The target is a PAAR domain-containing protein from Gammaproteobacteria.

Target sequence: MSNKAVIRLNDTMDHGGKVITAIDGYVYQGIPVAGKGDLVVCPKCEDTFPIVEGSESLKYQGRQITLEGMCTACGAKLITSQKKLLA

Starting minibinder: SVKEALKENGLPTEAAKQVVSSGVGKEAIAEAEQLLKTEKDPEERDDIEAFPLEVIALLDAQS

Modelled complex:
């Protein structure tokens, strides 16, 4: 099985742009981790969109943690910037 | 111990699964936080920092 890395604030997407909100208090290497419902700004779609997927096996305070390759509402796929914190 | 779990499993995610399944996840979080105060090897610090985050998220998913 392959392990997927968590997504953090400012991580990019295959549409360009970046994650602009994250889970307060769940921080790795100084950057908070993103979850389902967090927002991205997408320059291709010219709007902000929520992340619509998250892990069933990793949660923080009821929020599903978002992993690399998961989607936003605009169909972008998230790209991780680290490979130590995995799911 | 946290260092034993990391050594046996090689990855923080697998070490975290081990301690959660053994019922000592909260104790392991506290131990990891103490280790981070004194560990100076950058690679070891990265693993020790990731480990309690994995444990916390696994435990929260169970509740």
């Amino acid at each position: 099985m392959s392990n997927k890395a968590v997504i953090r604030l400012n991580d990019t997407m295959d549409h360009g742009g970046k994650v602009i909100t994250a889970i307060d208090g769940y921080v790795y290497q100084g950057i908070p981790v993103a979850g389902k419902g967090d927002l991205v700004v997408c320059p291709k779609c010219e709007d902000t969109f929520p992340i619509v997927e998250g892990s069933e096996s990793l949660k923080y305070q009821g929020r599903q943690i978002t992993l690399e390759g998961m989607c936003t509402a605009c169909g972008a796929k998230l790209i991780t910037s680290q490979k130590k914190l995995l799911a | 111990s946290v260092k034993e779990a990391l050594k046996e499993n090689g990855l923080p995610t697998e070490a975290a699964k081990q301690v959660v399944s053994s019922g000592v996840g909260k104790e392991a979080i506290a131990e990891a936080e103490q280790l981070l105060k004194t560990e100076k090897d950058p690679e070891e610090r990265d693993d020790i920092e990731a480990f309690p985050l994995e444990v916390i998220a696994l435990l929260d998913a169970q509740s």

All structures here, and all verdicts on whether a swap helps or hurts binding, are computed rather than measured.

Round 1 tries p.Leu58Tyr in the binder's fourth helix, where the leucine rests against the target's own Leu58. The predicted effect on binding, judged against the starting design, is a large reduction. No reliable bound arrangement emerges, perhaps because the ring needs more room than leucine does. The start remains the working design.

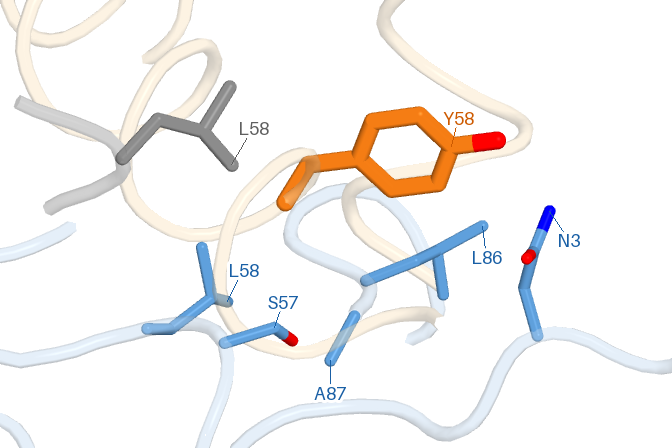
The p.Leu58Tyr swap overlaid on the earlier pose near target Leu58 and Leu86, with the old side chain gray, the new one orange and target residues blue. Here and below, any dashes link polar atoms that lie close in one sampled model; the text counts only contacts that most of the models share.

Round 2 tries p.Glu54Ser in the same helix. The glutamate lies against target Leu85 and hydrogen-bonds to the Leu86 backbone. Predicted affinity improves over the working design, so the swap is kept. Serine only grazes target Tyr26, Leu58, Leu85 and Leu86. Removing a bulky, charged group from these hydrophobic surroundings may be worth more than the lost bond.

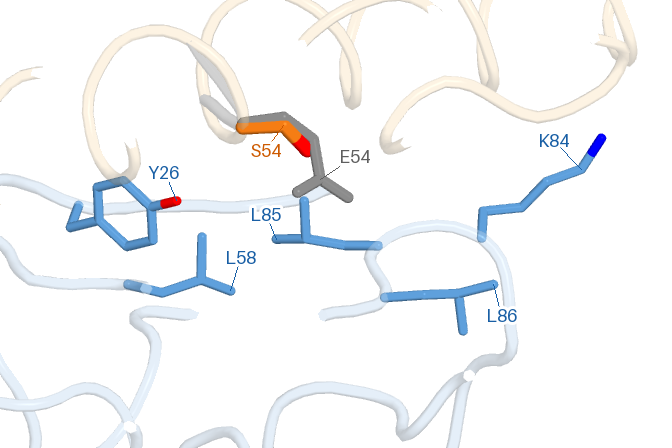
The p.Glu54Ser swap among target Tyr26, Leu58, Leu85 and Leu86.

Round 3, p.Leu53Ile, changes a residue nestled against target Tyr26, Tyr28 and Leu85, with its backbone hydrogen-bonded to Tyr26. What this does to modelled binding is reduce it, and leucine stays. Isoleucine keeps the same contacts, so they don't explain the drop, though beta-branched residues generally suit helices less well.

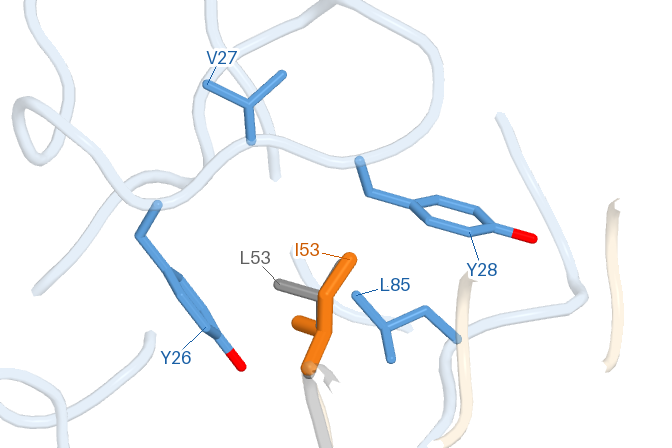
The p.Leu53Ile swap beside target Tyr26, Tyr28 and Leu85.

Round 4 combines p.Asp47Asn + p.Ala50Val in helix 4. The aspartate forms a salt bridge with target Lys84, and the alanine touches target Tyr28 and Leu85. Predicted recognition of the target is better, and both swaps carry forward. Asn47 hydrogen-bonds to target Lys84, while Val50 adds that lysine to alanine's contacts. Binder Asp46 gains a salt bridge to it too, and bonds to target Tyr28 through its side chain instead of its backbone. Binder Leu11 and Thr13 lose interactions with target Leu86. Fuller packing could explain the gain, but this round cannot separate the swaps.

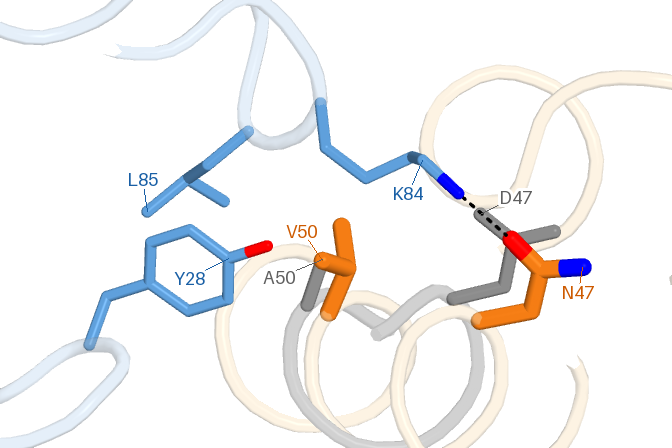
The p.Asp47Asn + p.Ala50Val pair with target Tyr28, Lys84 and Leu85.

Round 5 tries p.Lys17His + p.Ala57Gln. Lys17, in helix 2, brushes target Asn3 and Ala87. Ala57, in helix 4, sits against target Leu58 and shares a backbone hydrogen bond with target Lys59. With both swaps, the complex is expected to form far less readily, so neither is kept. The binder cannot be placed with confidence. Glutamine may crowd the close backbone approach, although either swap could be responsible.

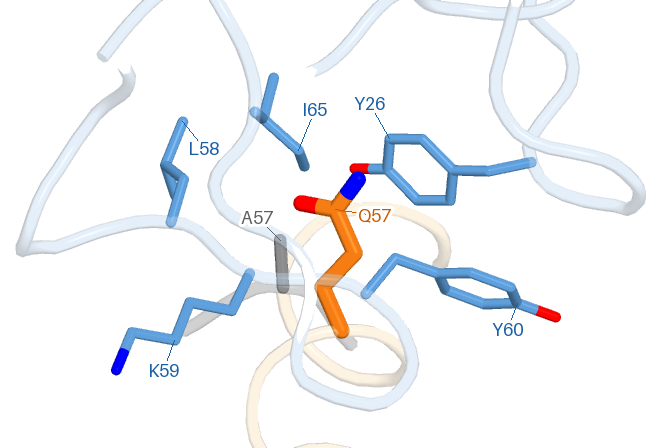
The p.Ala57Gln swap overlaid on the earlier pose near target Tyr26, Leu58 and Lys59.

Round 6 is p.Asp46Asn. This helix 4 aspartate hydrogen-bonds to target Tyr28 and Gln29 and lies against Lys84 in a salt bridge. The computed effect on binding is a large reduction, so aspartate stays. There is no dependable pose to inspect, but asparagine is similar in size and neutral, which suggests that the negative charge matters.

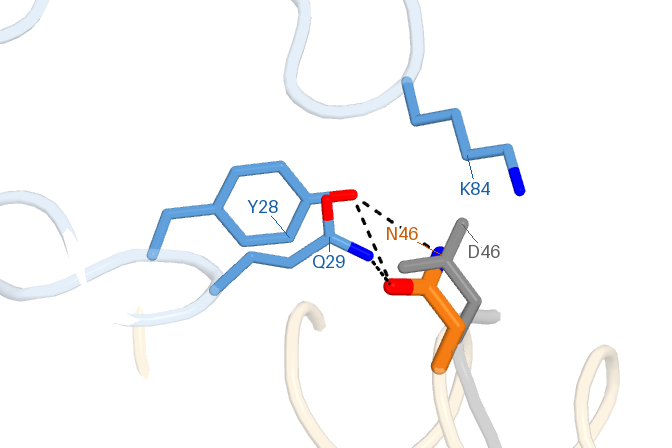
The p.Asp46Asn swap with target Tyr28, Gln29 and Lys84.

Round 7 tries p.Val50Gln + p.Leu53Trp. Both old residues touch target Tyr28 and Leu85, with valine also reaching Lys84 and leucine Tyr26. Predicted affinity declines steeply, and the pair is dropped. No convincing complex results. Added polarity, added bulk or both could disrupt this hydrophobic patch.

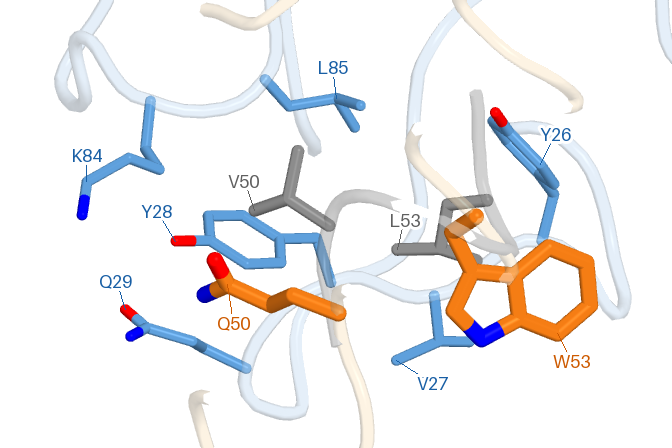
The p.Val50Gln + p.Leu53Trp pair overlaid on the earlier pose near target Tyr26, Tyr28 and Leu85.

Round 8 tries p.Ala61Glu near the end of helix 4, where alanine meets target Ser57, Leu58 and Lys59. What the swap does to predicted binding is sharply reduce it, so alanine stays. The variant has no trustworthy placement, possibly because a long side chain fits poorly so close to the target loop.

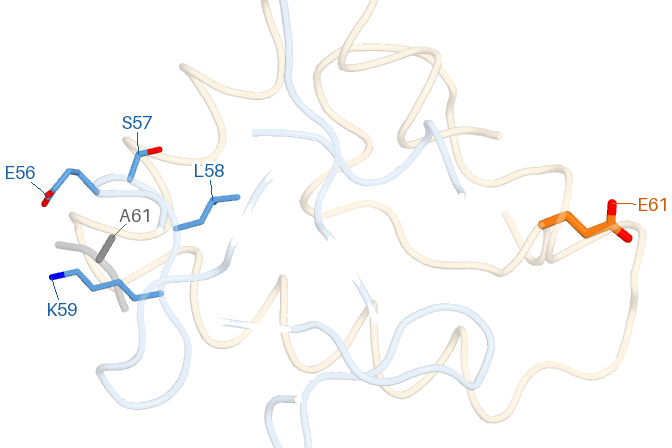
The p.Ala61Glu swap overlaid on the earlier pose beside target Glu56 through Lys59.

Round 9, p.Val50Ala, trims the valine touching target Tyr28, Lys84 and Leu85 while leaving binder Asn47 in place. Modelled recognition is poorer, and valine is retained. Alanine no longer reaches target Lys84. Binder Asp46 loses its salt bridge and returns to a backbone bond with target Tyr28, although binder Thr13 gains contacts with target Leu86 and Ala87. Valine thus seems useful in itself, probably by filling space.

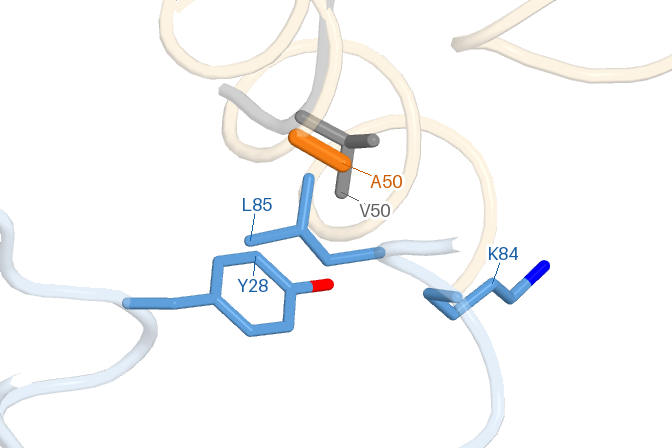
The p.Val50Ala swap against target Tyr28, Lys84 and Leu85.

Round 10 tries p.Pro52Lys at a helix 4 position with no lasting target contact. With this swap, the complex is predicted to form far more readily, and the variant becomes the working design. Lysine makes no lasting contact either, and the only addition is binder Asp46 settling against target Tyr28. That hardly explains so large a gain. More likely, replacing proline, which lacks a backbone NH for helical hydrogen bonding, steadies the main binding helix.

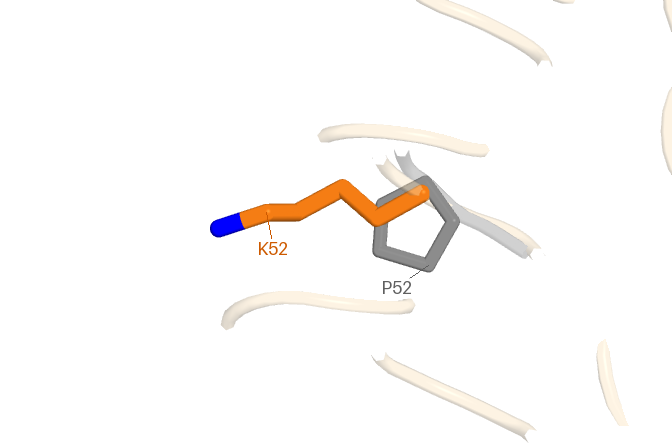
The p.Pro52Lys swap, with no target residue near enough to draw.

Round 11 applies p.Val50Ala with Lys52 now present. The valine still contacts target Tyr28, Lys84 and Leu85. The predicted effect on binding is a reduction, so valine stays. Alanine merely skims those residues. Binder Pro12 gains contact with target Lys84, but binder Asp46 loses its packing against target Tyr28, and binder Lys17 its bond to the target Ala87 backbone. Again, a methyl group looks too small.

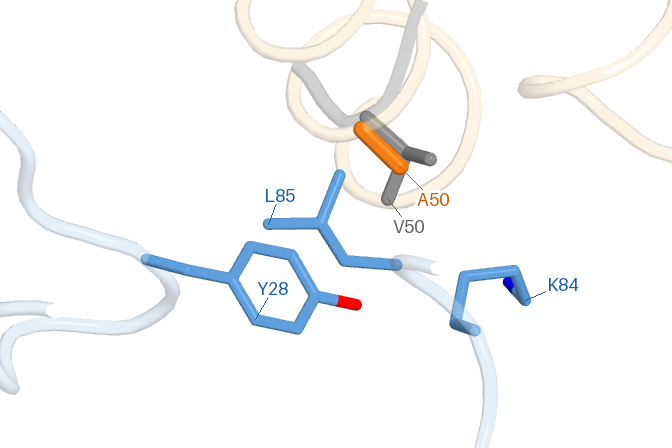
The p.Val50Ala swap beside target Tyr28, Lys84 and Leu85.

Round 12 is p.Ala57Pro. The alanine touches target Tyr26 and Leu58 and bonds backbone to backbone with Lys59. Computed affinity falls far below the working design's, and the swap is discarded. Proline preserves these interactions and also leans on target Lys59, but binder Glu49 loses its bond to the target Gln29 backbone. With the local contacts intact, helix strain is a plausible cause.

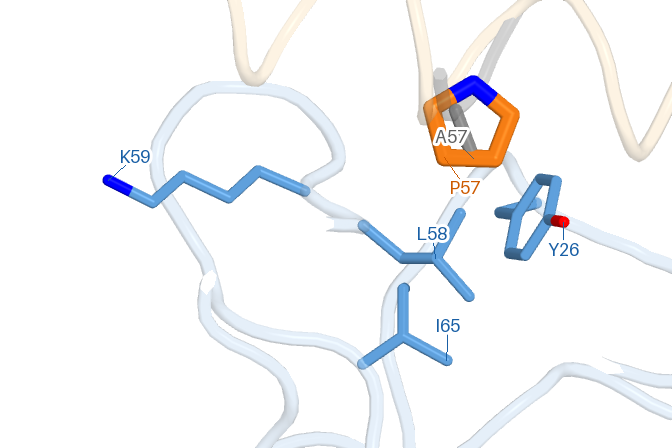
The p.Ala57Pro swap near target Tyr26, Leu58 and Lys59.

Round 13, p.Ser54Met, replaces a serine in light contact with target Tyr26, Leu58 and Leu85. What this does to modelled binding is weaken it, so serine remains. Methionine presses against target Leu58 and Leu85, but binder Lys17 and Asn47 lose their hydrogen bonds to the target. Binder Thr13 trades contact with target Leu85 for a bond to the Leu86 backbone. Since serine beats both glutamate and methionine, small size may matter more than hydrophobicity here.

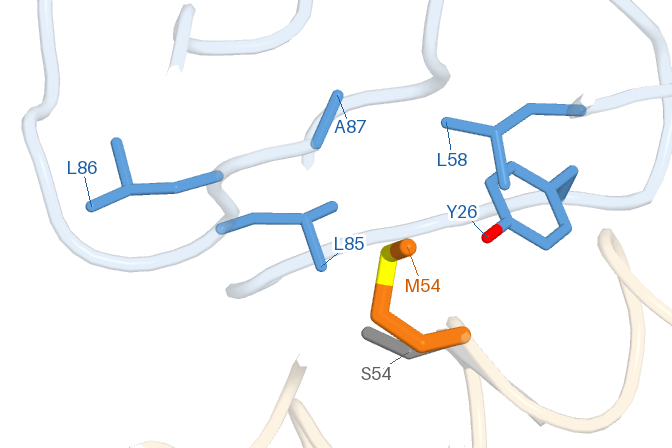
The p.Ser54Met swap among target Tyr26, Leu58 and Leu85.

Round 14 pairs p.Leu11Lys + p.Asp46Pro. Leu11, in a binder loop, grazes target Leu86, while Asp46 bonds to target Tyr28, Gln29 and Lys84. Predicted recognition is much poorer, and both swaps are dropped. No reliable pose remains. Losing the aspartate's charge would fit round 6, but proline's rigidity or the new lysine could contribute.

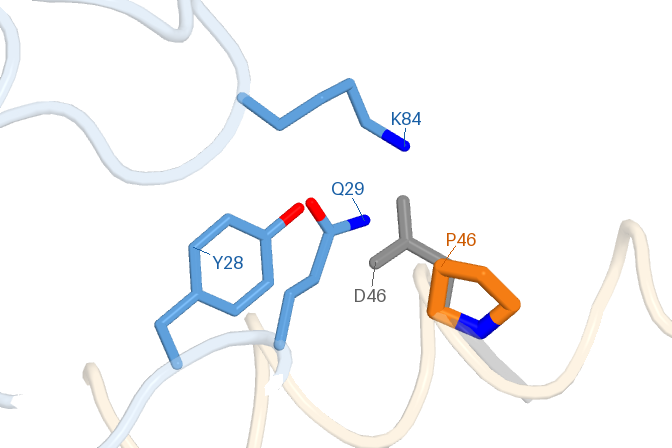
The p.Asp46Pro swap overlaid on the earlier pose near target Tyr28, Gln29 and Lys84.

Round 15 tries p.Ala61Tyr on the alanine facing target Ser57, Leu58 and Lys59. The complex is expected to form less readily, so alanine is kept. Tyrosine retains those neighbours, reaches target Glu56 and hydrogen-bonds to its backbone, while binder Lys17 loses its bond to target Ala87. As with glutamate here, extra bulk may disturb how the binder sits.

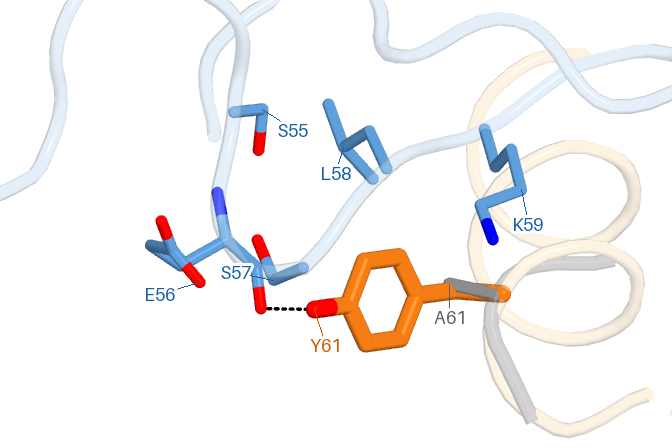
The p.Ala61Tyr swap beside target Ser55 through Lys59.

Round 16, p.Asn47Trp, replaces the asparagine hydrogen-bonded to target Lys84. The computed effect on binding is a reduction, and asparagine stays. Tryptophan finds no consistent target contact, so it probably gives up a polar interaction for nothing in return.

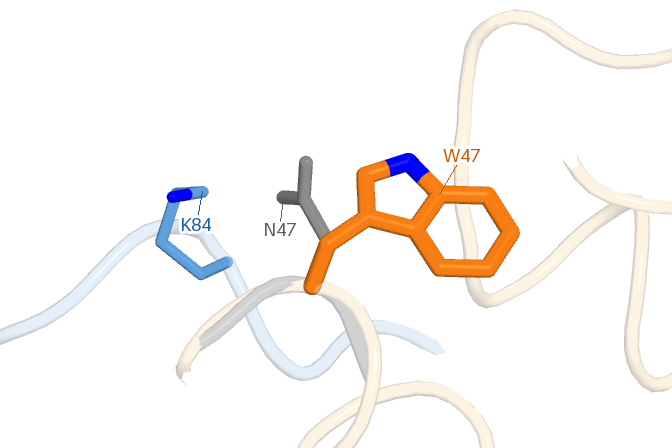
The p.Asn47Trp swap with target Lys84.

The best design overall comes from round 10 and carries p.Asp47Asn + p.Ala50Val + p.Pro52Lys + p.Glu54Ser. It is predicted to bind far better than the start, with a confidently modelled interface.

Final sequence: SVKEALKENGLPTEAAKQVVSSGVGKEAIAEAEQLLKTEKDPEERDNIEVFKLSVIALLDAQS

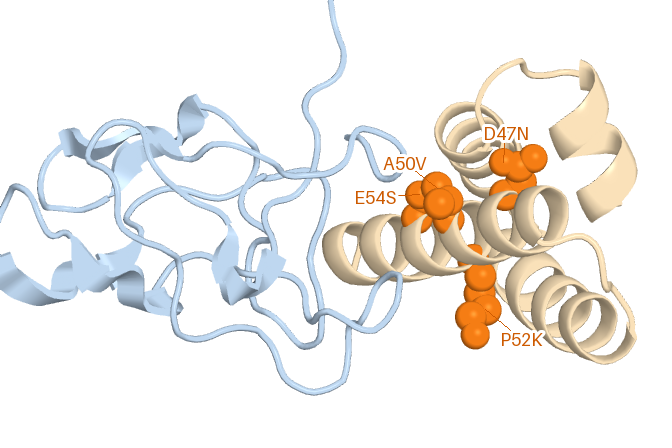
The whole final complex, with the target pale blue, the binder pale orange and the side chains that differ from the start as orange spheres.

For this target, the predictions favor a helix lying across its loops, supported by binder Thr13 and Lys17 from helix 2. At the polar end, they favor a negative charge at binder position 46, serving target Tyr28, Gln29 and Lys84, and a hydrogen-bonding partner for that lysine at 47. In the middle, they favor medium-sized hydrophobic residues, Val50 and Leu53, against target Tyr28 and Leu85. Small side chains do best at binder positions 54, 57 and 61. Binder Leu58 does far better than tyrosine, while binder Glu49, Ile56 and Asp60 make contacts but remain untested. The predictions argue against proline at 52 or 57, neutralizing Asp46, shrinking Val50, and enlarging the small residues just to add contacts.